A tryptophan projecting from a helix is the most distinctive residue of this site on a hemerythrin-like domain-containing protein from Chitinophagaceae. Nearby lie histidines, leucines, charged residues and the N-terminal loop. The binder is a nanobody, numbered sequentially along its chain. All structures and outcomes here are computed, and experiments might show different effects on binding.

Target sequence: MKPQTPIKRHPAIVSFSKDHHFGLLLVWKIRQGLQNAIQADRISHYVLYFFKEDLEKHFKDEEQLLFSKLPAGDPLRKQAEADHQTIYKLIAAIEKAKTDTRLLSQLADALEQHIRFEERELFNHLQNNFSSEDLEITAGRYPTRSETLEEKWKDTFWVIKK

Starting nanobody: EVQLQASGGGLVQPGGSLRLSCAASGITVSDSLMSWYRQAPGKQREVVATIFIDGTKGYQDSVEGRFTISRDMAKNTVYLQMNSLKPEDTAVYFCNAESYENLAVDYWGQGTQVTVSS

Modelled complex:
Amino acid sequence: MKPQTPIKRHPAIVSFSKDHHFGLLLVWKIRQGLQNAIQADRISHYVLYFFKEDLEKHFKDEEQLLFSKLPAGDPLRKQAEADHQTIYKLIAAIEKAKTDTRLLSQLADALEQHIRFEERELFNHLQNNFSSEDLEITAGRYPTRSETLEEKWKDTFWVIKK
Amino acid sequence: EVQLQASGGGLVQPGGSLRLSCAASGITVSDSLMSWYRQAPGKQREVVATIFIDGTKGYQDSVEGRFTISRDMAKNTVYLQMNSLKPEDTAVYFCNAESYENLAVDYWGQGTQVTVSS
């Protein structure tokens, strides 16, 4: 059993953690679509929509506001940047091959592993290596997410119809 | 301190129904990814049902159409309604929570035994 004690996030990082919840929801939606044999292009269109409307900005803000605070040679920064590049390449491949279910499965796995890496390793590393002043400047530049993308999307292929 | 209290298990015949409850404290169920897991003897723990903060519900294939996850914000409680129970549903059932604000660790309740026996 995992520990039952809450782990606090620094305010500068908590908004990024909130975004990760919706990233895990995307992972679940992809896997649900694949499990239920939904036409792959329907899943791909949602993935591309989510990337354009949310995930791309989330990644760019992490790169500009969080990763840049670490030395370029930092092993955790390198891993985070490599993960982002892998995901960017998978998105580009999905755009070119929207019916390829392997690419969708690979994206789900890569995104989940990346989110867990950031939460369990990178964010703790950042909190331990930056002054409170540096983190407060970052918090002032990354607003808390306030809207749901699902309200604008009509093809809810992940909803089980009975 | 976060606590998840799972209850409602029991012995039922095949085709019967049970309703499991997971009362939460120290965490808000509407601000958390809430899941039910089960573990049969000698097997790995597996996810059965999940409800996301936006209310989206997901189910394992083997329980789809028979089980329903839901939550009651006023009671800060998550439920698993289990209908048309089968012997293969026999397991210890656990609730799990992942906080919207920190996904570094999840929280587990104590299990409740469900036994389906003819």

Each round mutates the parent, the best design so far. Mutated residues belong to the nanobody, and the residues they contact belong to the target.

## Round 1: positions 100 and 104

CDR3 takes valine in place of Tyr100, which lies against Lys18, His21 and Phe22, and glycine in place of Ala104, which grazes Arg9, Glu119 and Arg120. The pair is predicted to be highly advantageous and becomes the parent.

Val100 touches His21 and makes a backbone hydrogen bond with Lys18, while the Gly104 backbone bonds to Glu119. The binder's Phe52 and Leu103 also reach His21, although its Glu101 loses a salt bridge to Lys18. Smaller side chains may let the loop settle closer, but neither mutation can be credited alone.

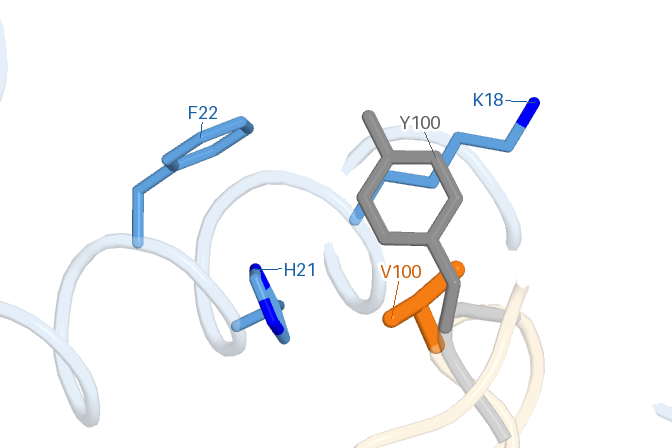
Valine in place of Tyr100 near target Lys18, His21 and Phe22, with the old side chain gray, the new one orange and the target blue. Here and below, any dashes link polar atoms that lie close in one sampled model; the text follows the consensus of the predictions, so the two can differ.

## Round 2: position 102

CDR3's Asn102 hydrogen-bonds to Arg9 and the Ile7 backbone. Tyrosine in its place is predicted to be neutral, so the parent stays.

The ring rests on Pro6 and Lys8, but the pose shifts and CDR2 loses contacts with His21. Gains and losses seem to cancel.

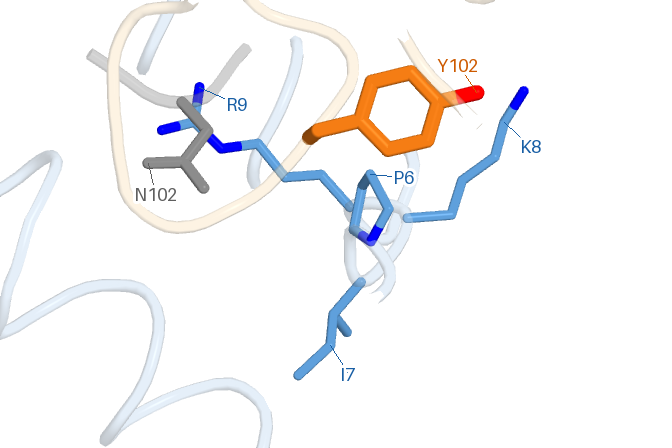
Tyrosine in place of Asn102 beside target residues Pro6 to Arg9.

## Round 3: positions 98 and 102

Glutamine goes in place of Glu98, the CDR3 partner in a salt bridge with Arg116, and glutamate in place of Asn102, which bonds to Ile7 and Arg9. The combination is predicted to be severely damaging.

No reliable pose emerges. Removing one charge and adding another may upset the loop's polar contacts, though the individual effects are unknown.

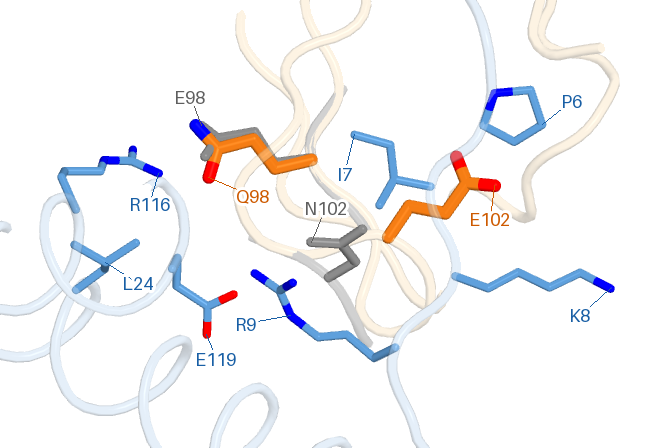
Glutamine in place of Glu98 and glutamate in place of Asn102, near target Arg9, Arg116 and Glu119.

## Round 4: positions 59 and 98

This round puts histidine in place of Tyr59, a CDR2 residue brushing Trp28, Gln32 and Gln35, and serine in place of Glu98, the partner of Arg116. The mutations are predicted to be tolerated, without displacing the parent.

Neither new residue holds a steady contact. A new salt bridge from the binder's Asp106 to Arg120 may compensate.

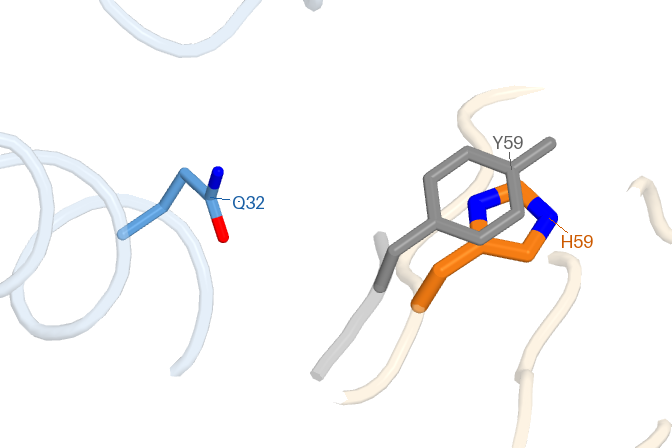
Histidine in place of Tyr59 near target Gln32.

## Round 5: positions 52 and 53

In CDR2, Phe52 covers His21, Leu25 and Trp28, while Ile53 touches His21 and bonds to it through the backbone. Tyrosine in place of Phe52 with proline in place of Ile53 is predicted to impair binding greatly.

The model cannot place the variant confidently. Proline lacks a backbone NH, and tyrosine brings a hydroxyl to a largely nonpolar patch, so either could be responsible.

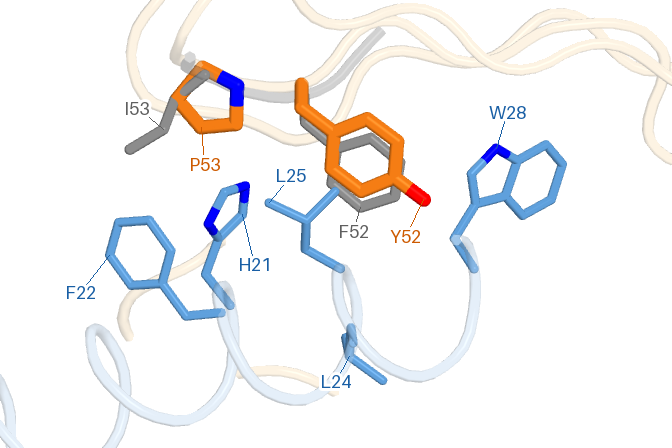
Tyrosine in place of Phe52 and proline in place of Ile53, near target His21, Leu25 and Trp28.

## Round 6: positions 52 and 103

Leucine in place of Phe52, the ring against Leu25 and Trp28, accompanies serine in place of Leu103, which nestles against His20, His21 and Glu119. Together they are predicted to be strongly deleterious.

The pose becomes uncertain, plausibly because both mutations remove nonpolar surface around His21.

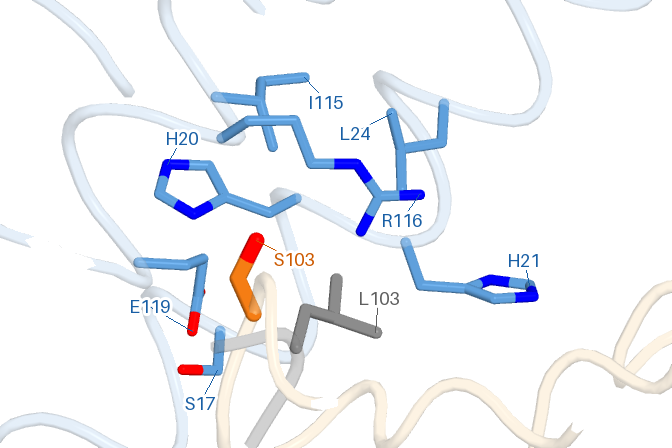
Serine in place of Leu103 near target His20, His21 and Glu119.

## Round 7: position 102

Phenylalanine in place of Asn102 removes the amide that sits by Ile7 and Arg9. The predicted effect is neutral, and the parent is retained.

Like tyrosine, phenylalanine settles on Pro6 and Lys8 in a shifted pose that costs contacts with His21. The tyrosine hydroxyl therefore seems to matter little.

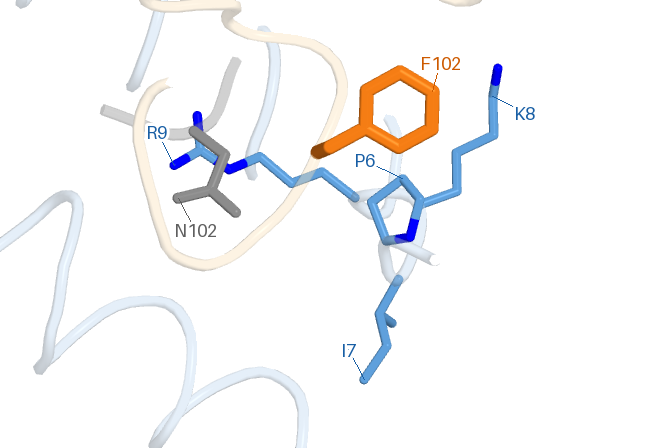
Phenylalanine in place of Asn102 beside target residues Pro6 to Arg9.

## Round 8: position 52

Isolated from other mutations, isoleucine in place of Phe52 changes the contact with His21, Leu25 and Trp28. It is predicted to be very damaging.

No dependable pose remains. Hydrophobicity alone appears insufficient: a flat ring probably spans this patch as a branched chain cannot.

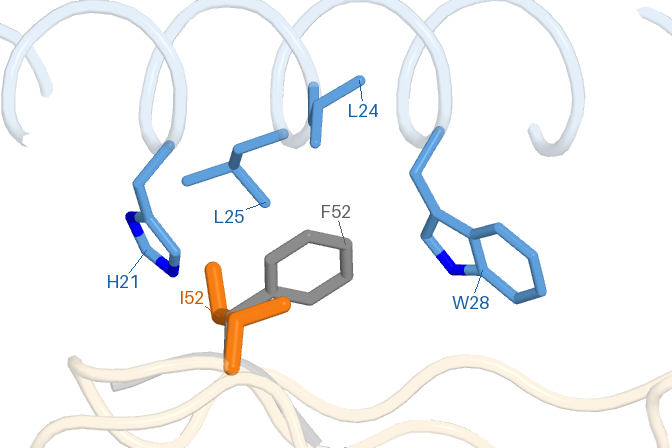
Isoleucine in place of Phe52 near target His21, Leu24, Leu25 and Trp28.

## Round 9: position 54

CDR2's Asp54 lies close to the like charge of Glu150. Asparagine in its place is predicted to leave binding essentially unchanged, and is not kept.

Asn54 hydrogen-bonds to Glu150. The contacts do not explain why this apparently better pairing brings no gain.

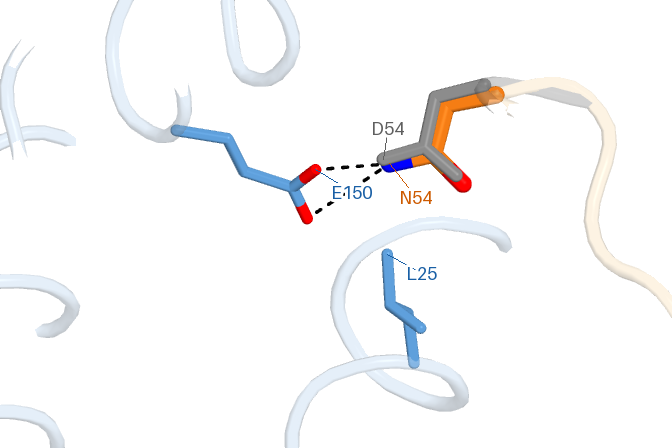
Asparagine in place of Asp54 near target Leu25 and Glu150.

## Round 10: positions 58 and 107

Alanine in place of Gly58, which skims Trp28 from CDR2, comes with histidine in place of Tyr107, which rests on Gln4 and Pro6 from CDR3. A large impairment of binding is predicted.

The variant has no trustworthy pose. Crowding at Trp28 or poorer packing on the N-terminal loop could each contribute.

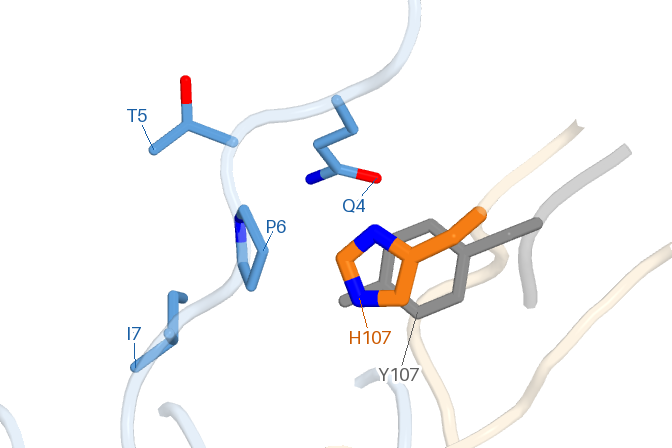
Histidine in place of Tyr107 beside target residues Gln4 to Ile7.

## Round 11: position 99

Ser99 in CDR3 has no stable contact with the target. Tyrosine in its place is predicted to be beneficial, giving a new parent.

The ring reaches Pro6 and Lys8, and the binder's Glu101 regains its salt bridge to Lys18, though some contacts with Met1 and Gln4 disappear. Proline and the lysine's hydrocarbon stem probably offer a good surface for an aromatic ring.

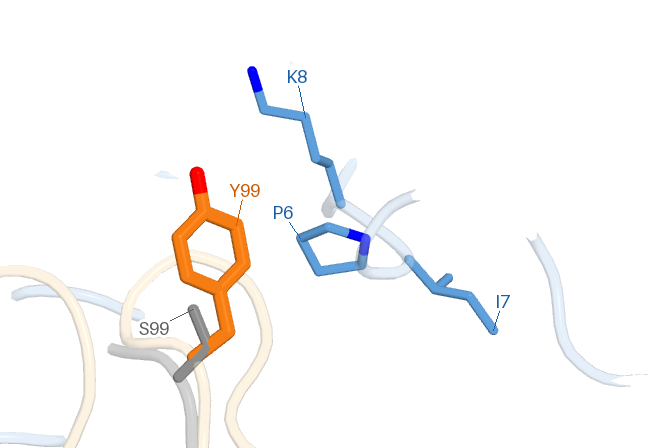
Tyrosine in place of Ser99 beside target Pro6, Ile7 and Lys8.

## Round 12: position 58

Arginine in place of Gly58 adds a long side chain where the binder only grazes Trp28. This is predicted to be highly deleterious.

Arg58 does lie against Trp28, while the binder's Glu1 loses Gln4. The contacts explain little, but the position may lack room or need glycine's flexibility.

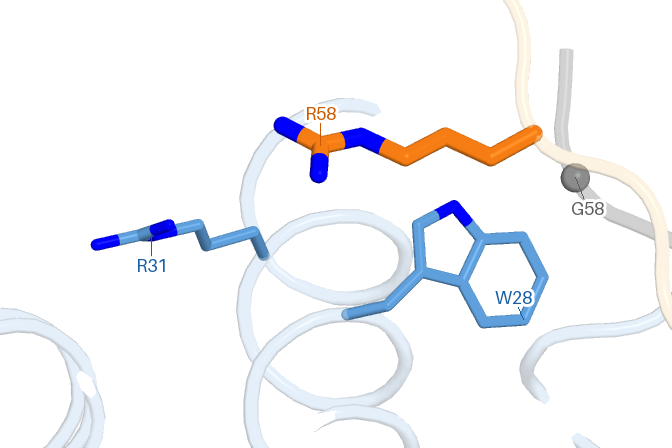
Arginine in place of Gly58 near target Trp28 and Arg31.

## Round 13: position 99

With glutamate in place of Tyr99, the ring on Pro6 and Lys8 gives way to an acid. The mutation is predicted to impair binding.

Glu99 scarcely reaches Pro6 and forms no salt bridge with Lys8, suggesting that packing matters more than charge here.

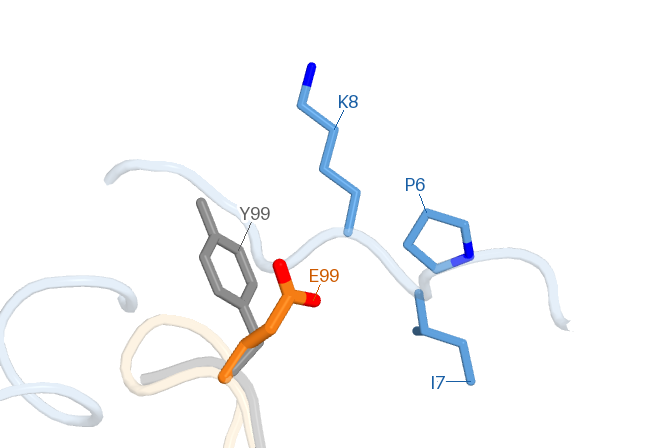
Glutamate in place of Tyr99 beside target Pro6, Ile7 and Lys8.

## Round 14: positions 99 and 101

Serine returns in place of Tyr99, which touches Pro6 and Lys8. Tyrosine goes in place of Glu101, which pairs with Lys8 and Lys18, bonds to the Arg9 backbone and contacts Val14. The result is predicted to be severely damaging.

No convincing pose is found. Since an earlier parent docks with Ser99 and differs only at 101, that failure points to Tyr101, probably a poor substitute for an acid between two lysines.

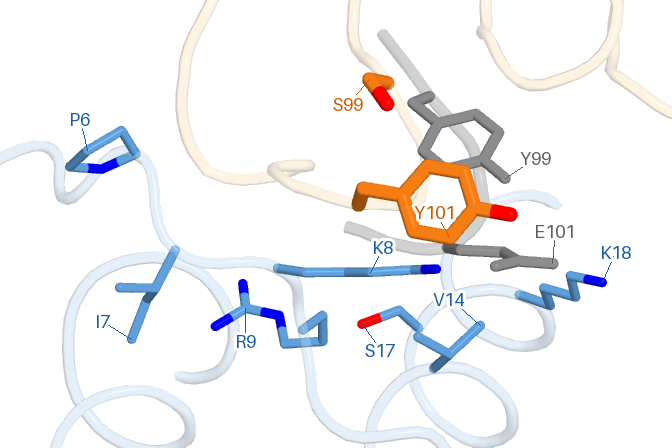
Serine in place of Tyr99 and tyrosine in place of Glu101, near target Lys8, Val14 and Lys18.

## Round 15: positions 33 and 59

CDR1 takes isoleucine in place of Leu33, which contacts His21, and CDR2 takes asparagine in place of Tyr59, at the fringe of Trp28 and Gln32. These mutations are predicted to improve binding and are carried forward.

Ile33 still meets His21, Asn59 brushes Gln32 and Gln35, and the binder's Glu1 gains Pro3. Such small differences do not reveal the source of the gain.

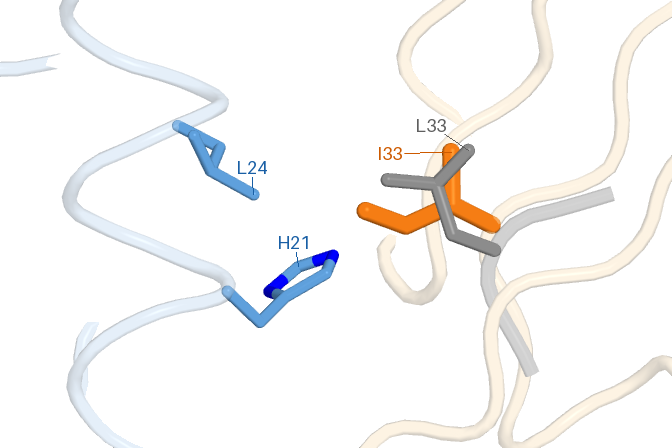
Isoleucine in place of Leu33 near target His21 and Leu24.

## Round 16: positions 53 and 58

Leucine goes in place of both Ile53, which touches and hydrogen-bonds to His21, and Gly58, beside Trp28. The pair is predicted to be strongly deleterious.

Leu58 contacts Trp28 and Gln32, but Leu53 lacks the hydrogen bond, and the binder's Phe52 and Thr56 lose His21 and Trp28, respectively. Bulk at 58 may lever CDR2 away, though Leu53 could share the blame.

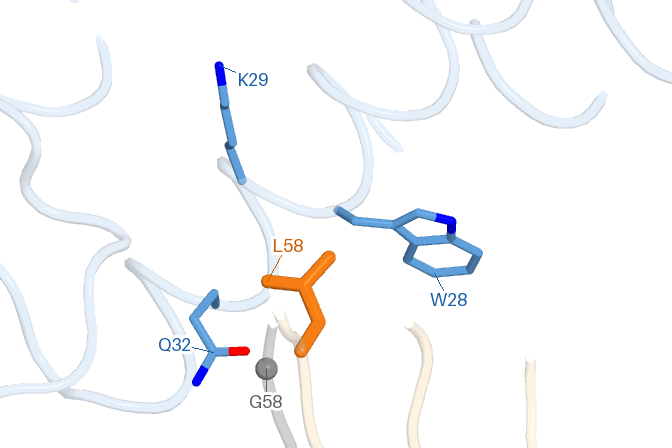
Leucine in place of Gly58 near target Trp28, Lys29 and Gln32.

## Round 17: positions 54 and 102

Glutamate in place of Asp54, loosely adjacent to His21, Leu25 and Glu150, joins histidine in place of Asn102, which bonds to Ile7 and Arg9. The prediction is that they impair binding.

Glu54 makes only glancing contacts. His102 keeps a bond to Arg9 but not to Ile7, and the binder's Gly104 releases Glu119 as Leu103 bonds to Arg116. This rearrangement of CDR3 may account for the loss.

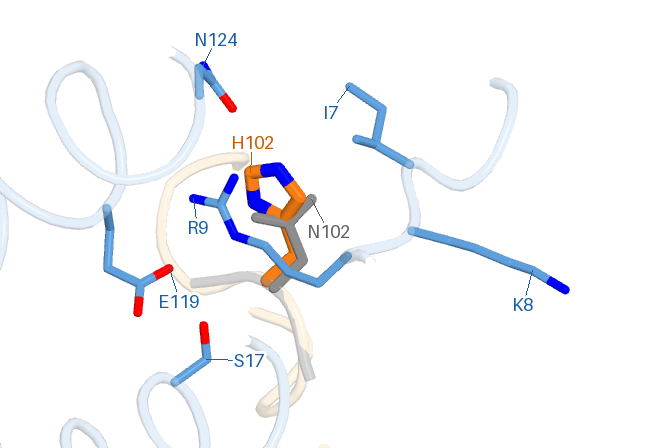
Histidine in place of Asn102 near target Ile7, Arg9 and Glu119.

## The resulting design

The best design comes from round 15 and carries Ile33, Asn59, Tyr99, Val100 and Gly104. It is predicted to bind far better than the starting nanobody, with a confidently modelled interface.

Final nanobody: EVQLQASGGGLVQPGGSLRLSCAASGITVSDSIMSWYRQAPGKQREVVATIFIDGTKGNQDSVEGRFTISRDMAKNTVYLQMNSLKPEDTAVYFCNAEYVENLGVDYWGQGTQVTVSS

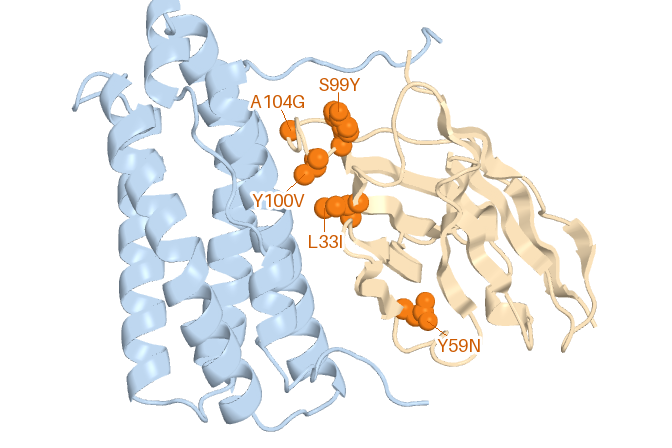
The final complex, with the target pale blue, the binder pale orange and side chains that differ from the start as orange spheres.

## What the target asks of a binder

The predictions favor nonpolar packing around target His21, supplied by the binder's Ile33, Phe52, Ile53, Val100 and Leu103. Phe52 also covers Leu25 and Trp28, and every variant replacing it fares badly. So does every variant adding a side chain at Gly58.

In CDR3, they favor compact residues at 100 and 104, with backbone bonds from 103 and 104 to target Glu119, and an acid at 101 facing Lys18. Tyrosine outperforms serine and glutamate at 99, although its packing on Pro6 and Lys8 is not evident in the final model. Asn102 links to target Ile7 and Arg9, and aromatic replacements bring no gain. Positions 54, 59 and 98 appear more forgiving. The main thing to avoid is added bulk near Trp28 or lost packing around His21.